# Side-chain swaps in a minibinder against a small heat shock protein domain

The target was an SHSP (small heat shock protein) domain-containing protein from Candidatus Schekmanbacteria. The site lay along two of its β-strands and their adjoining loops.

Target sequence: MDIYDKKPEEGIMDFEEFFDRFHNFVRHSRFSLEAVWRPSIDIVESDEEVIIFAELAGVNKSEVEITYKDGILRLRGNRKQPYAQNKKKFTQLEIEHGRFERLIKIEEKINAEEISVNLEEGILKIRLPFKERRKIIKVEIEE

Starting binder, 71 residues: SEAGVKIWIIPQGLKAVNIYEDDKIKLKIYRQDENGKALDEPAREKTFPPDASEKELKKAMNKEVDEILNE

Here is the predicted structure of the unmutated complex.
Amino acid sequence: MDIYDKKPEEGIMDFEEFFDRFHNFVRHSRFSLEAVWRPSIDIVESDEEVIIFAELAGVNKSEVEITYKDGILRLRGNRKQPYAQNKKKFTQLEIEHGRFERLIKIEEKINAEEISVNLEEGILKIRLPFKERRKIIKVEIEE
Amino acid sequence: SEAGVKIWIIPQGLKAVNIYEDDKIKLKIYRQDENGKALDEPAREKTFPPDASEKELKKAMNKEVDEILNE
Repeated sequence: MDIYDKKPEEGIMDFEEFFDRFHNFVRHSRFSLEAVWRPSIDIVESDEEVIIFAELAGVNKSEVEITYKDGILRLRGNRKQPYAQNKKKFTQLEIEHGRFERLIKIEEKINAEEISVNLEEGILKIRLPFKERRKIIKVEIEE
Repeated sequence: SEAGVKIWIIPQGLKAVNIYEDDKIKLKIYRQDENGKALDEPAREKTFPPDASEKELKKAMNKEVDEILNE
């Protein structure tokens, strides 16, 4: 165990190990130390890629972080409140703000360098291309 | 296992990715075509020690992006 100064592999490995342990605790706990809310997502699959859509209305592109390793995509960031805190009366507050996070497990092998992201009109679109083009071969051979 | 990646959202037709290999971190910045597809060859590629900080990586990415946008 490299508790002190032995590099535990890479900088990302330290965070990944922490998040894996934290992720397991969250499944048995109602607490999240880093995130306040979870964006709604759609996951769509085609022959060549997985596409993830996330509703991030009002989120600045600079506030979004996307990481991927070994089948797990992490989407996190921050959404600021649009109103000044010096207002005294709120009648209805339902829009979630603050830090957000989603961990998404993707079973298919992904060509990680080819992952692309775009945030337009409050919808984040993440394209995760499959590592190999096996669908054409499978269709032709099996039938 | 495969290298982890971090993808940066950059305006103006660029895509940046950090690739976290066992012994190094690569930063690659691609130009995108008119359809948003990354071109095959990176416009920039930098290599960092595996213990490079997030702050160092972001600073390097911003510097390279600024150079590309001002060419």

All structures and effects described here were predicted, and none was measured. Each variant was built from the best design so far, the incumbent, and compared with it. Swaps always refer to the binder.

## The N-terminal strand and adjoining sheet

The E2A+Y20R+E21S variant was predicted to bind far less tightly than the incumbent. Binder E2 had made backbone hydrogen bonds to target K69 and D70 and a salt bridge with target K131, which alanine cannot form. Binder Y20 and E21 had lacked steady contacts. The variant could not be docked reliably, and no swap could be blamed alone.

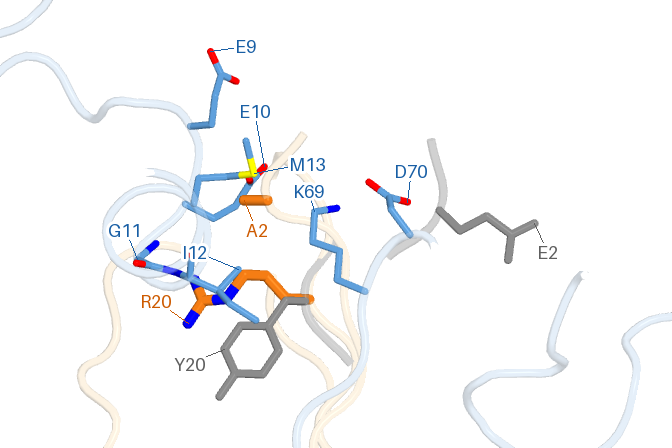
E2A and Y20R laid onto the incumbent's pose near target G11, I12, M13, K69 and D70, with old side chains gray, new ones orange and target residues blue. Only one of the repeated predictions is pictured each time, with dashes for its possible hydrogen bonds; the text goes by what most predictions agree on, which may be fewer bonds.

Predicted binding strength for A3T+I7P+K15E was far lower, with no dependable pose. Binder A3 had only grazed the target, but I7 had paired its backbone with target I66 and packed against I66, I115 and V117. Proline lacks the amide hydrogen used in strand pairing, making it a plausible culprit. The charge reversal at binder K15, which had bonded to the backbone of target E113 and I115, may also have contributed.

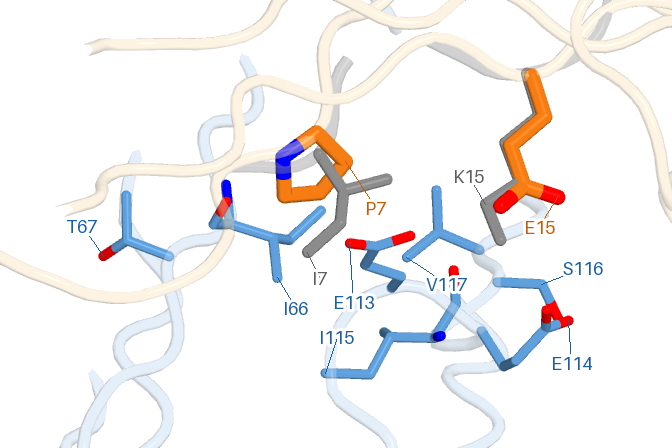
I7P and K15E laid onto the incumbent's pose beside target I66, T67 and E113 to V117.

Bearing V5S+Y20K+K28I, the binder was expected to bind much less strongly, and its placement was uncertain. Binder V5 had paired with the backbone of target Y68 and packed against Y68 and A112, while K28 had formed a salt bridge with target E113. Serine offers little nonpolar surface and isoleucine no charge, so either could have mattered, as could the change at Y20.

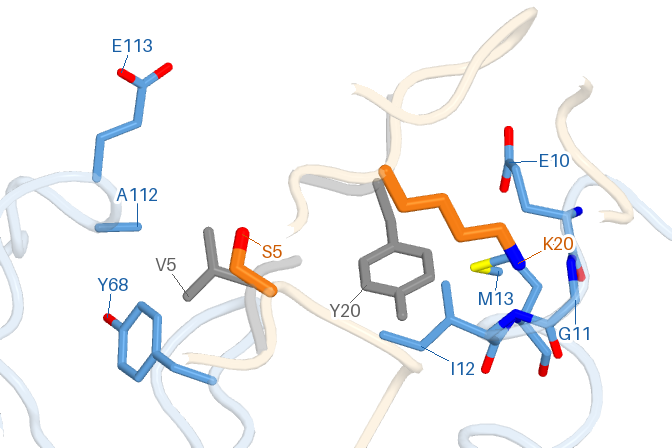
V5S and Y20K laid onto the incumbent's pose near target I12, M13, Y68 and A112.

Against the incumbent, E21R was predicted to give a far poorer binder. The glutamate had made no steady contact, and the arginine only brushed target E113 in a shifted pose. These contacts did not explain the loss.

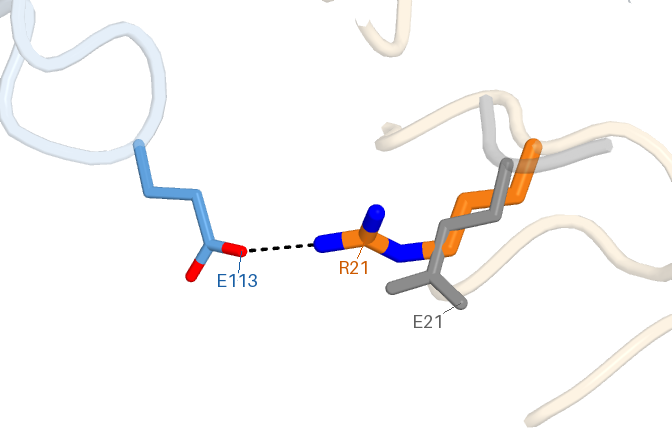
E21R with target E113.

Our model estimated that E2D+K6R+I9E greatly diminished binding, and it found no convincing pose. Binder I9 had packed against target K61, V64, I66 and V117, a mostly nonpolar patch likely to disfavor a carboxylate. The other swaps kept their charges but altered reach, possibly disturbing the salt bridges from binder E2 to target K131 and binder K6 to target E65.

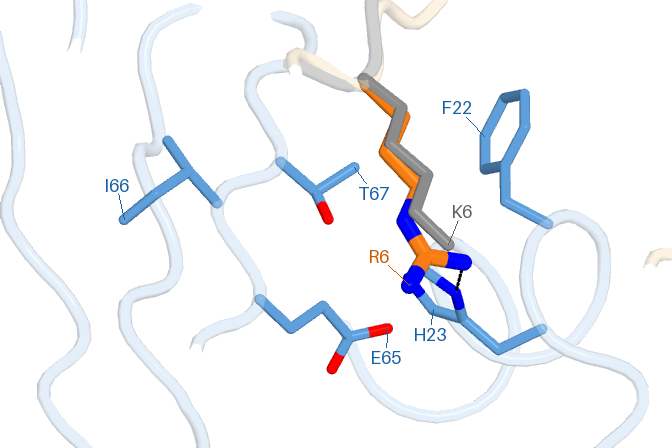
K6R beside target F22, H23, E65, I66 and T67.

The S1R+E2Q+I19N variant was expected to bind far less tightly. Binder position 1 lost its hydrogen bond to target D70, and Q2 merely grazed that residue, without the former backbone bonds or salt bridge. Binder N19 hydrogen-bonded to target E113, where isoleucine had packed. The pose moved, taking binder V5 off target Y68 and bringing binder K6 near the like charge of target R74.

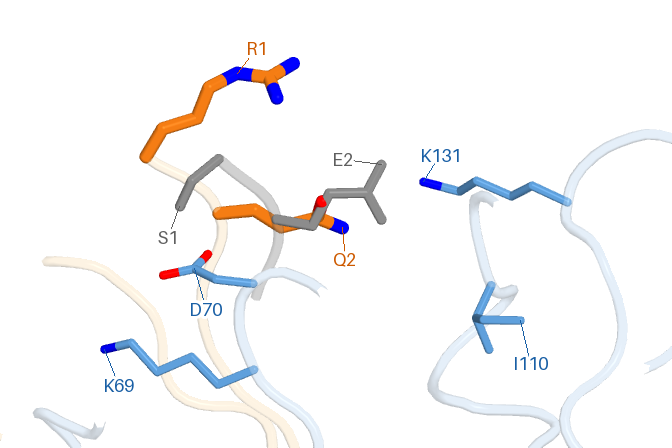
E2Q and S1R near target K69, D70, I110 and K131.

## The nonpolar patch and neighboring loop

Predicted binding strength for I10V was higher than for the incumbent. Neither side chain touched the target steadily, so the benefit was probably indirect. Binder I9 gained packing on target L119, and binder K58 bonded to the backbone of target S62, although hydrogen bonds from binder E2 to target D70 and binder K15 to target I115 lapsed. This variant became the incumbent.

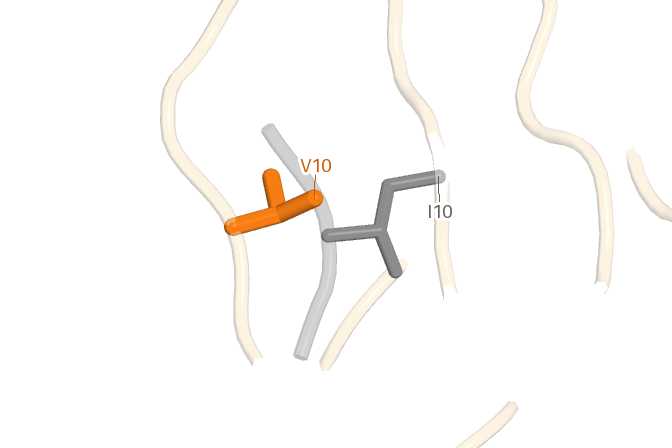
I10V, with no target residue close enough to be drawn.

Bearing I7V+K15E+I19K, the binder was predicted to bind much less strongly and had no reliable pose. Valine offered less bulk to target I66, I115 and V117. Binder K15 had by then formed a salt bridge with target E114, which glutamate would be expected to repel, and I19 had packed against target E113. The effects could not be separated.

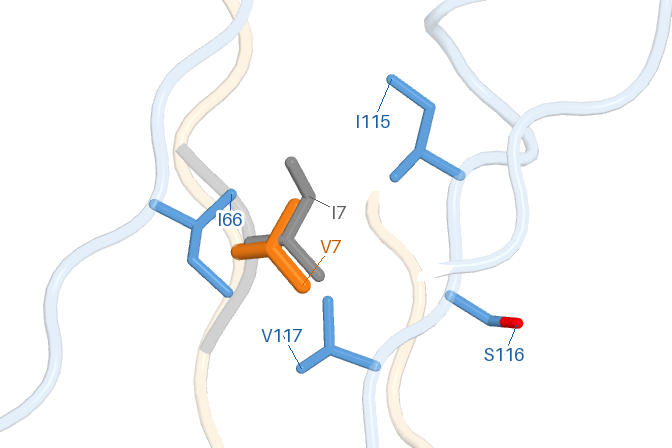
I7V among target I66, I115, S116 and V117.

## The first strand and the helix

Against the incumbent, G4V+D51W+A52H was predicted to leave binding about unchanged. Binder V4 packed against target K69, which glycine had only grazed, while positions 51 and 52 still made no steady contact. The pose shifted, and binder V5 and I9 lost packing on target Y68 and L119, respectively, perhaps offsetting the new contact. The swaps were not kept.

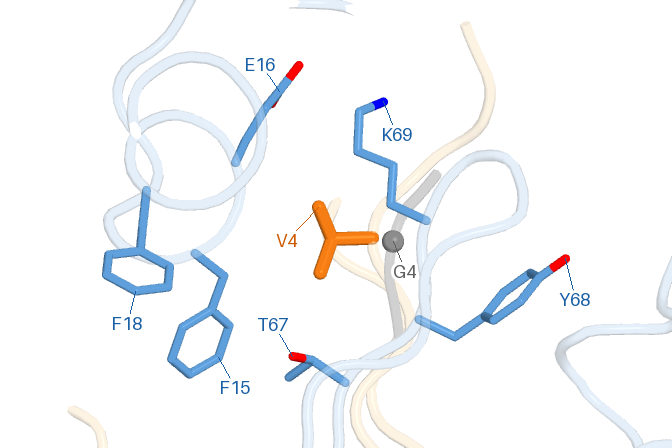
G4V near target F18, T67, Y68 and K69.

Our model estimated that E54D did not appreciably change binding. The glutamate had no steady contact in this incumbent, and the aspartate lay near the like charge of target E65 at no evident cost. Binder E54 was retained.

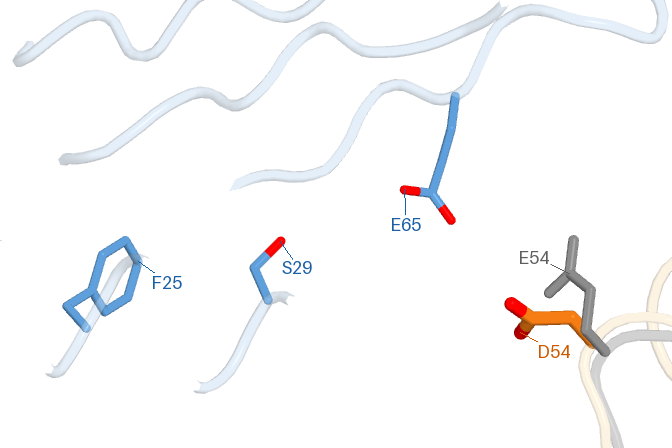
E54D near target F25, S29 and E65.

The G4D+Q32E+A52K variant was expected to bind less tightly than the incumbent. Binder D4 gained packing and a salt bridge with target K69, while positions 32 and 52 still contributed little. However, the pose moved: binder E2 lost its links to target K69 and K131, and binder V5 left target Y68. The new ion pair apparently did not compensate.

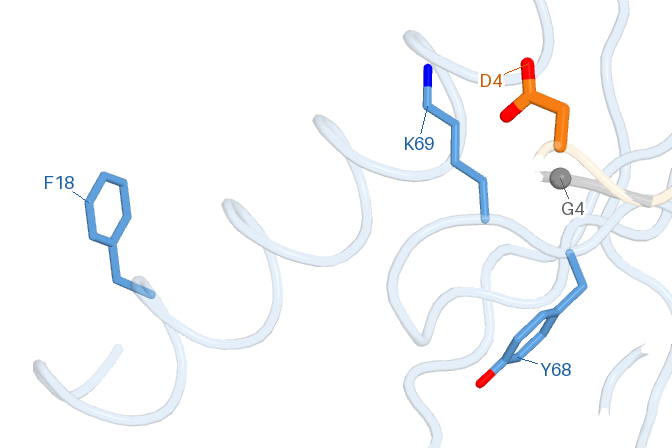
G4D beside target F18, Y68 and K69.

Predicted binding strength for K6Y was far lower. Tyrosine kept the lysine's packing on target E65 and T67 and also reached target F25. Yet the binder shifted, losing its V5 packing on target Y68 and its K58 bond to target S62. The ring may have been too bulky for the original strand alignment.

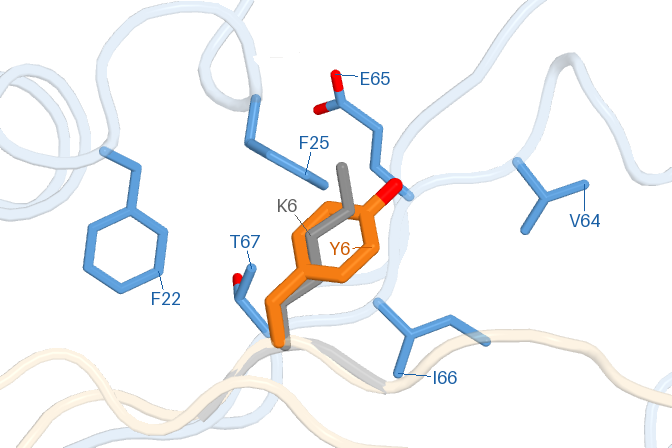
K6Y near target F22, F25, E65 and T67.

## The acidic loop and interface margins

Bearing Q12G+K15S+K26R, the binder was predicted to bind more strongly. Binder R26 formed a salt bridge with target E113, where lysine had made no steady contact. Binder S15 kept packing on target S116 but gave up the bonds to E113 and E114, and G12 lost only a glancing contact with target E120. Binder K6, I7 and V17 gained packing on target F22, T67 and E113, respectively. Arginine's broad charged group plausibly suited the acidic loop, but no swap was tested alone. The set was carried forward as the new incumbent.

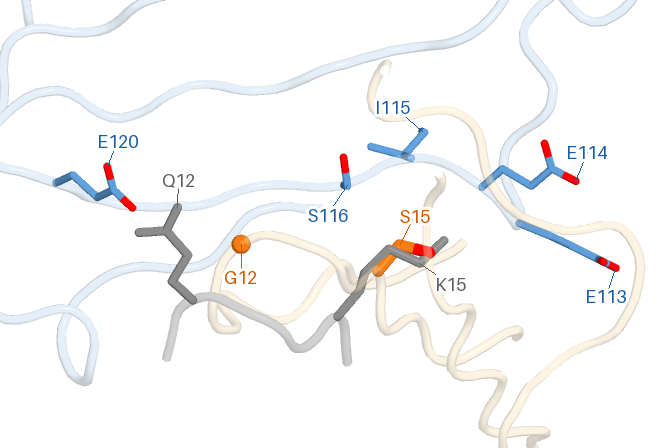
K15S and Q12G near target E113 to S116 and E120.

Against this incumbent, E54L was predicted to leave binding essentially unchanged, and it was not kept. Binder E54 had now formed a salt bridge with target R21 and packed on target F22, whereas leucine made no steady contact. Binder K6 and Y20 also lost packing on that target helix, suggesting that these contacts contributed little.

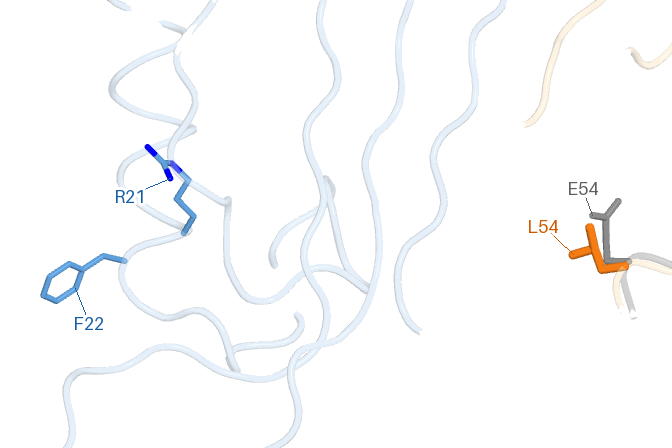
E54L beside target R21 and F22.

Our model estimated that Y30R made no real difference to binding. Tyrosine had hydrogen-bonded to target E113 and packed on E114; arginine instead formed a salt bridge with E114, as did binder K28. Binder contacts with target S116 and R21 were lost, so gains and losses may have balanced. Binder Y30 stayed.

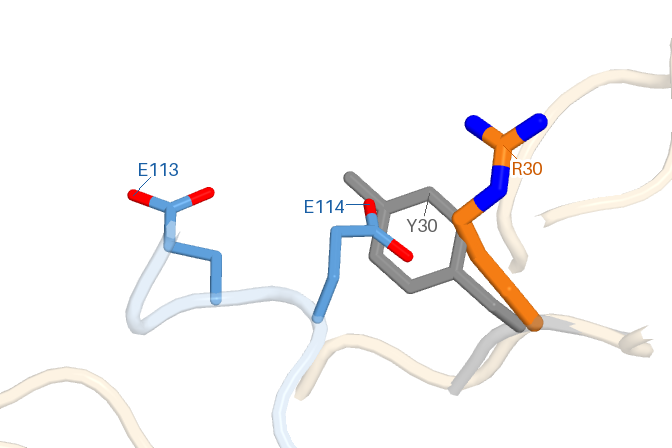
Y30R with target E113 and E114.

The G4S variant was expected to bind less tightly than the incumbent. Serine packed on target K69, but the pose shifted. Binder E2 lost its backbone bond to K69 and binder V5 left target Y68, and new polar contacts with target E65, S116 and N118 apparently did not make up for this. Every variant with a side chain at binder position 4 lost the Y68 packing, although the valine-containing one showed no net predicted penalty.

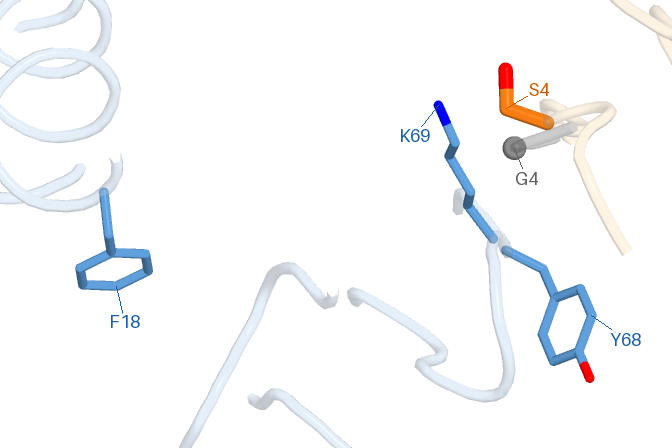
G4S near target F18, Y68 and K69.

## The complete interface

The best design carried I10V+Q12G+K15S+K26R. It was predicted to bind far better than the starting binder, with a confidently modelled interface.

Final binder: SEAGVKIWIVPGGLSAVNIYEDDKIRLKIYRQDENGKALDEPAREKTFPPDASEKELKKAMNKEVDEILNE

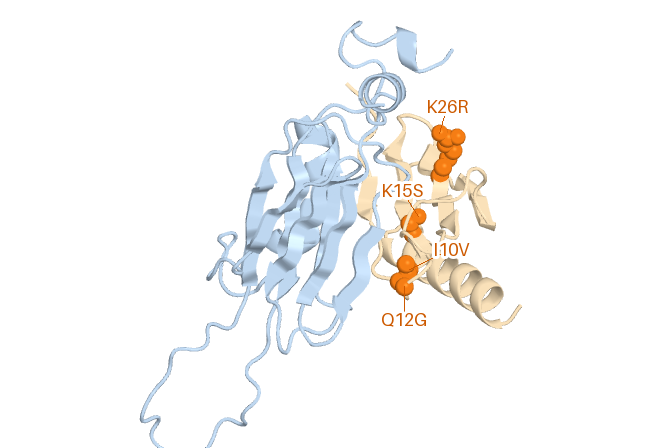
The final complex, with the target pale blue, the binder pale orange and side chains that differ from the start as orange spheres.

The predictions favored a binder strand paired with the target backbone at I66 and Y68, with nonpolar side chains facing the target: V5 against Y68 and A112, I7 against I66, I115 and V117, and I9 against V64, I66, V117 and L124. Binder E2 held the N-terminus through target K69, D70 and K131. These binder positions were changed only in combinations, so their individual importance remained an inference.

Valine was preferred to isoleucine at binder position 10, where its backbone bonded to target V117 in the final design. Around target E113 and E114, the favored arrangement combined basic R26 and K28 with either tyrosine or arginine at binder position 30, accompanied by small residues at 12 and 15. Binder position 54 tolerated both acidic and nonpolar side chains.

The predictions argued against tyrosine at binder position 6, arginine at 21 and serine in place of G4. Less directly, they disfavored proline at 7, serine at 5, glutamate at 9 or 15, and replacing E2. Added contacts brought no predicted gain when they came with a shifted pose that separated binder V5 from target Y68.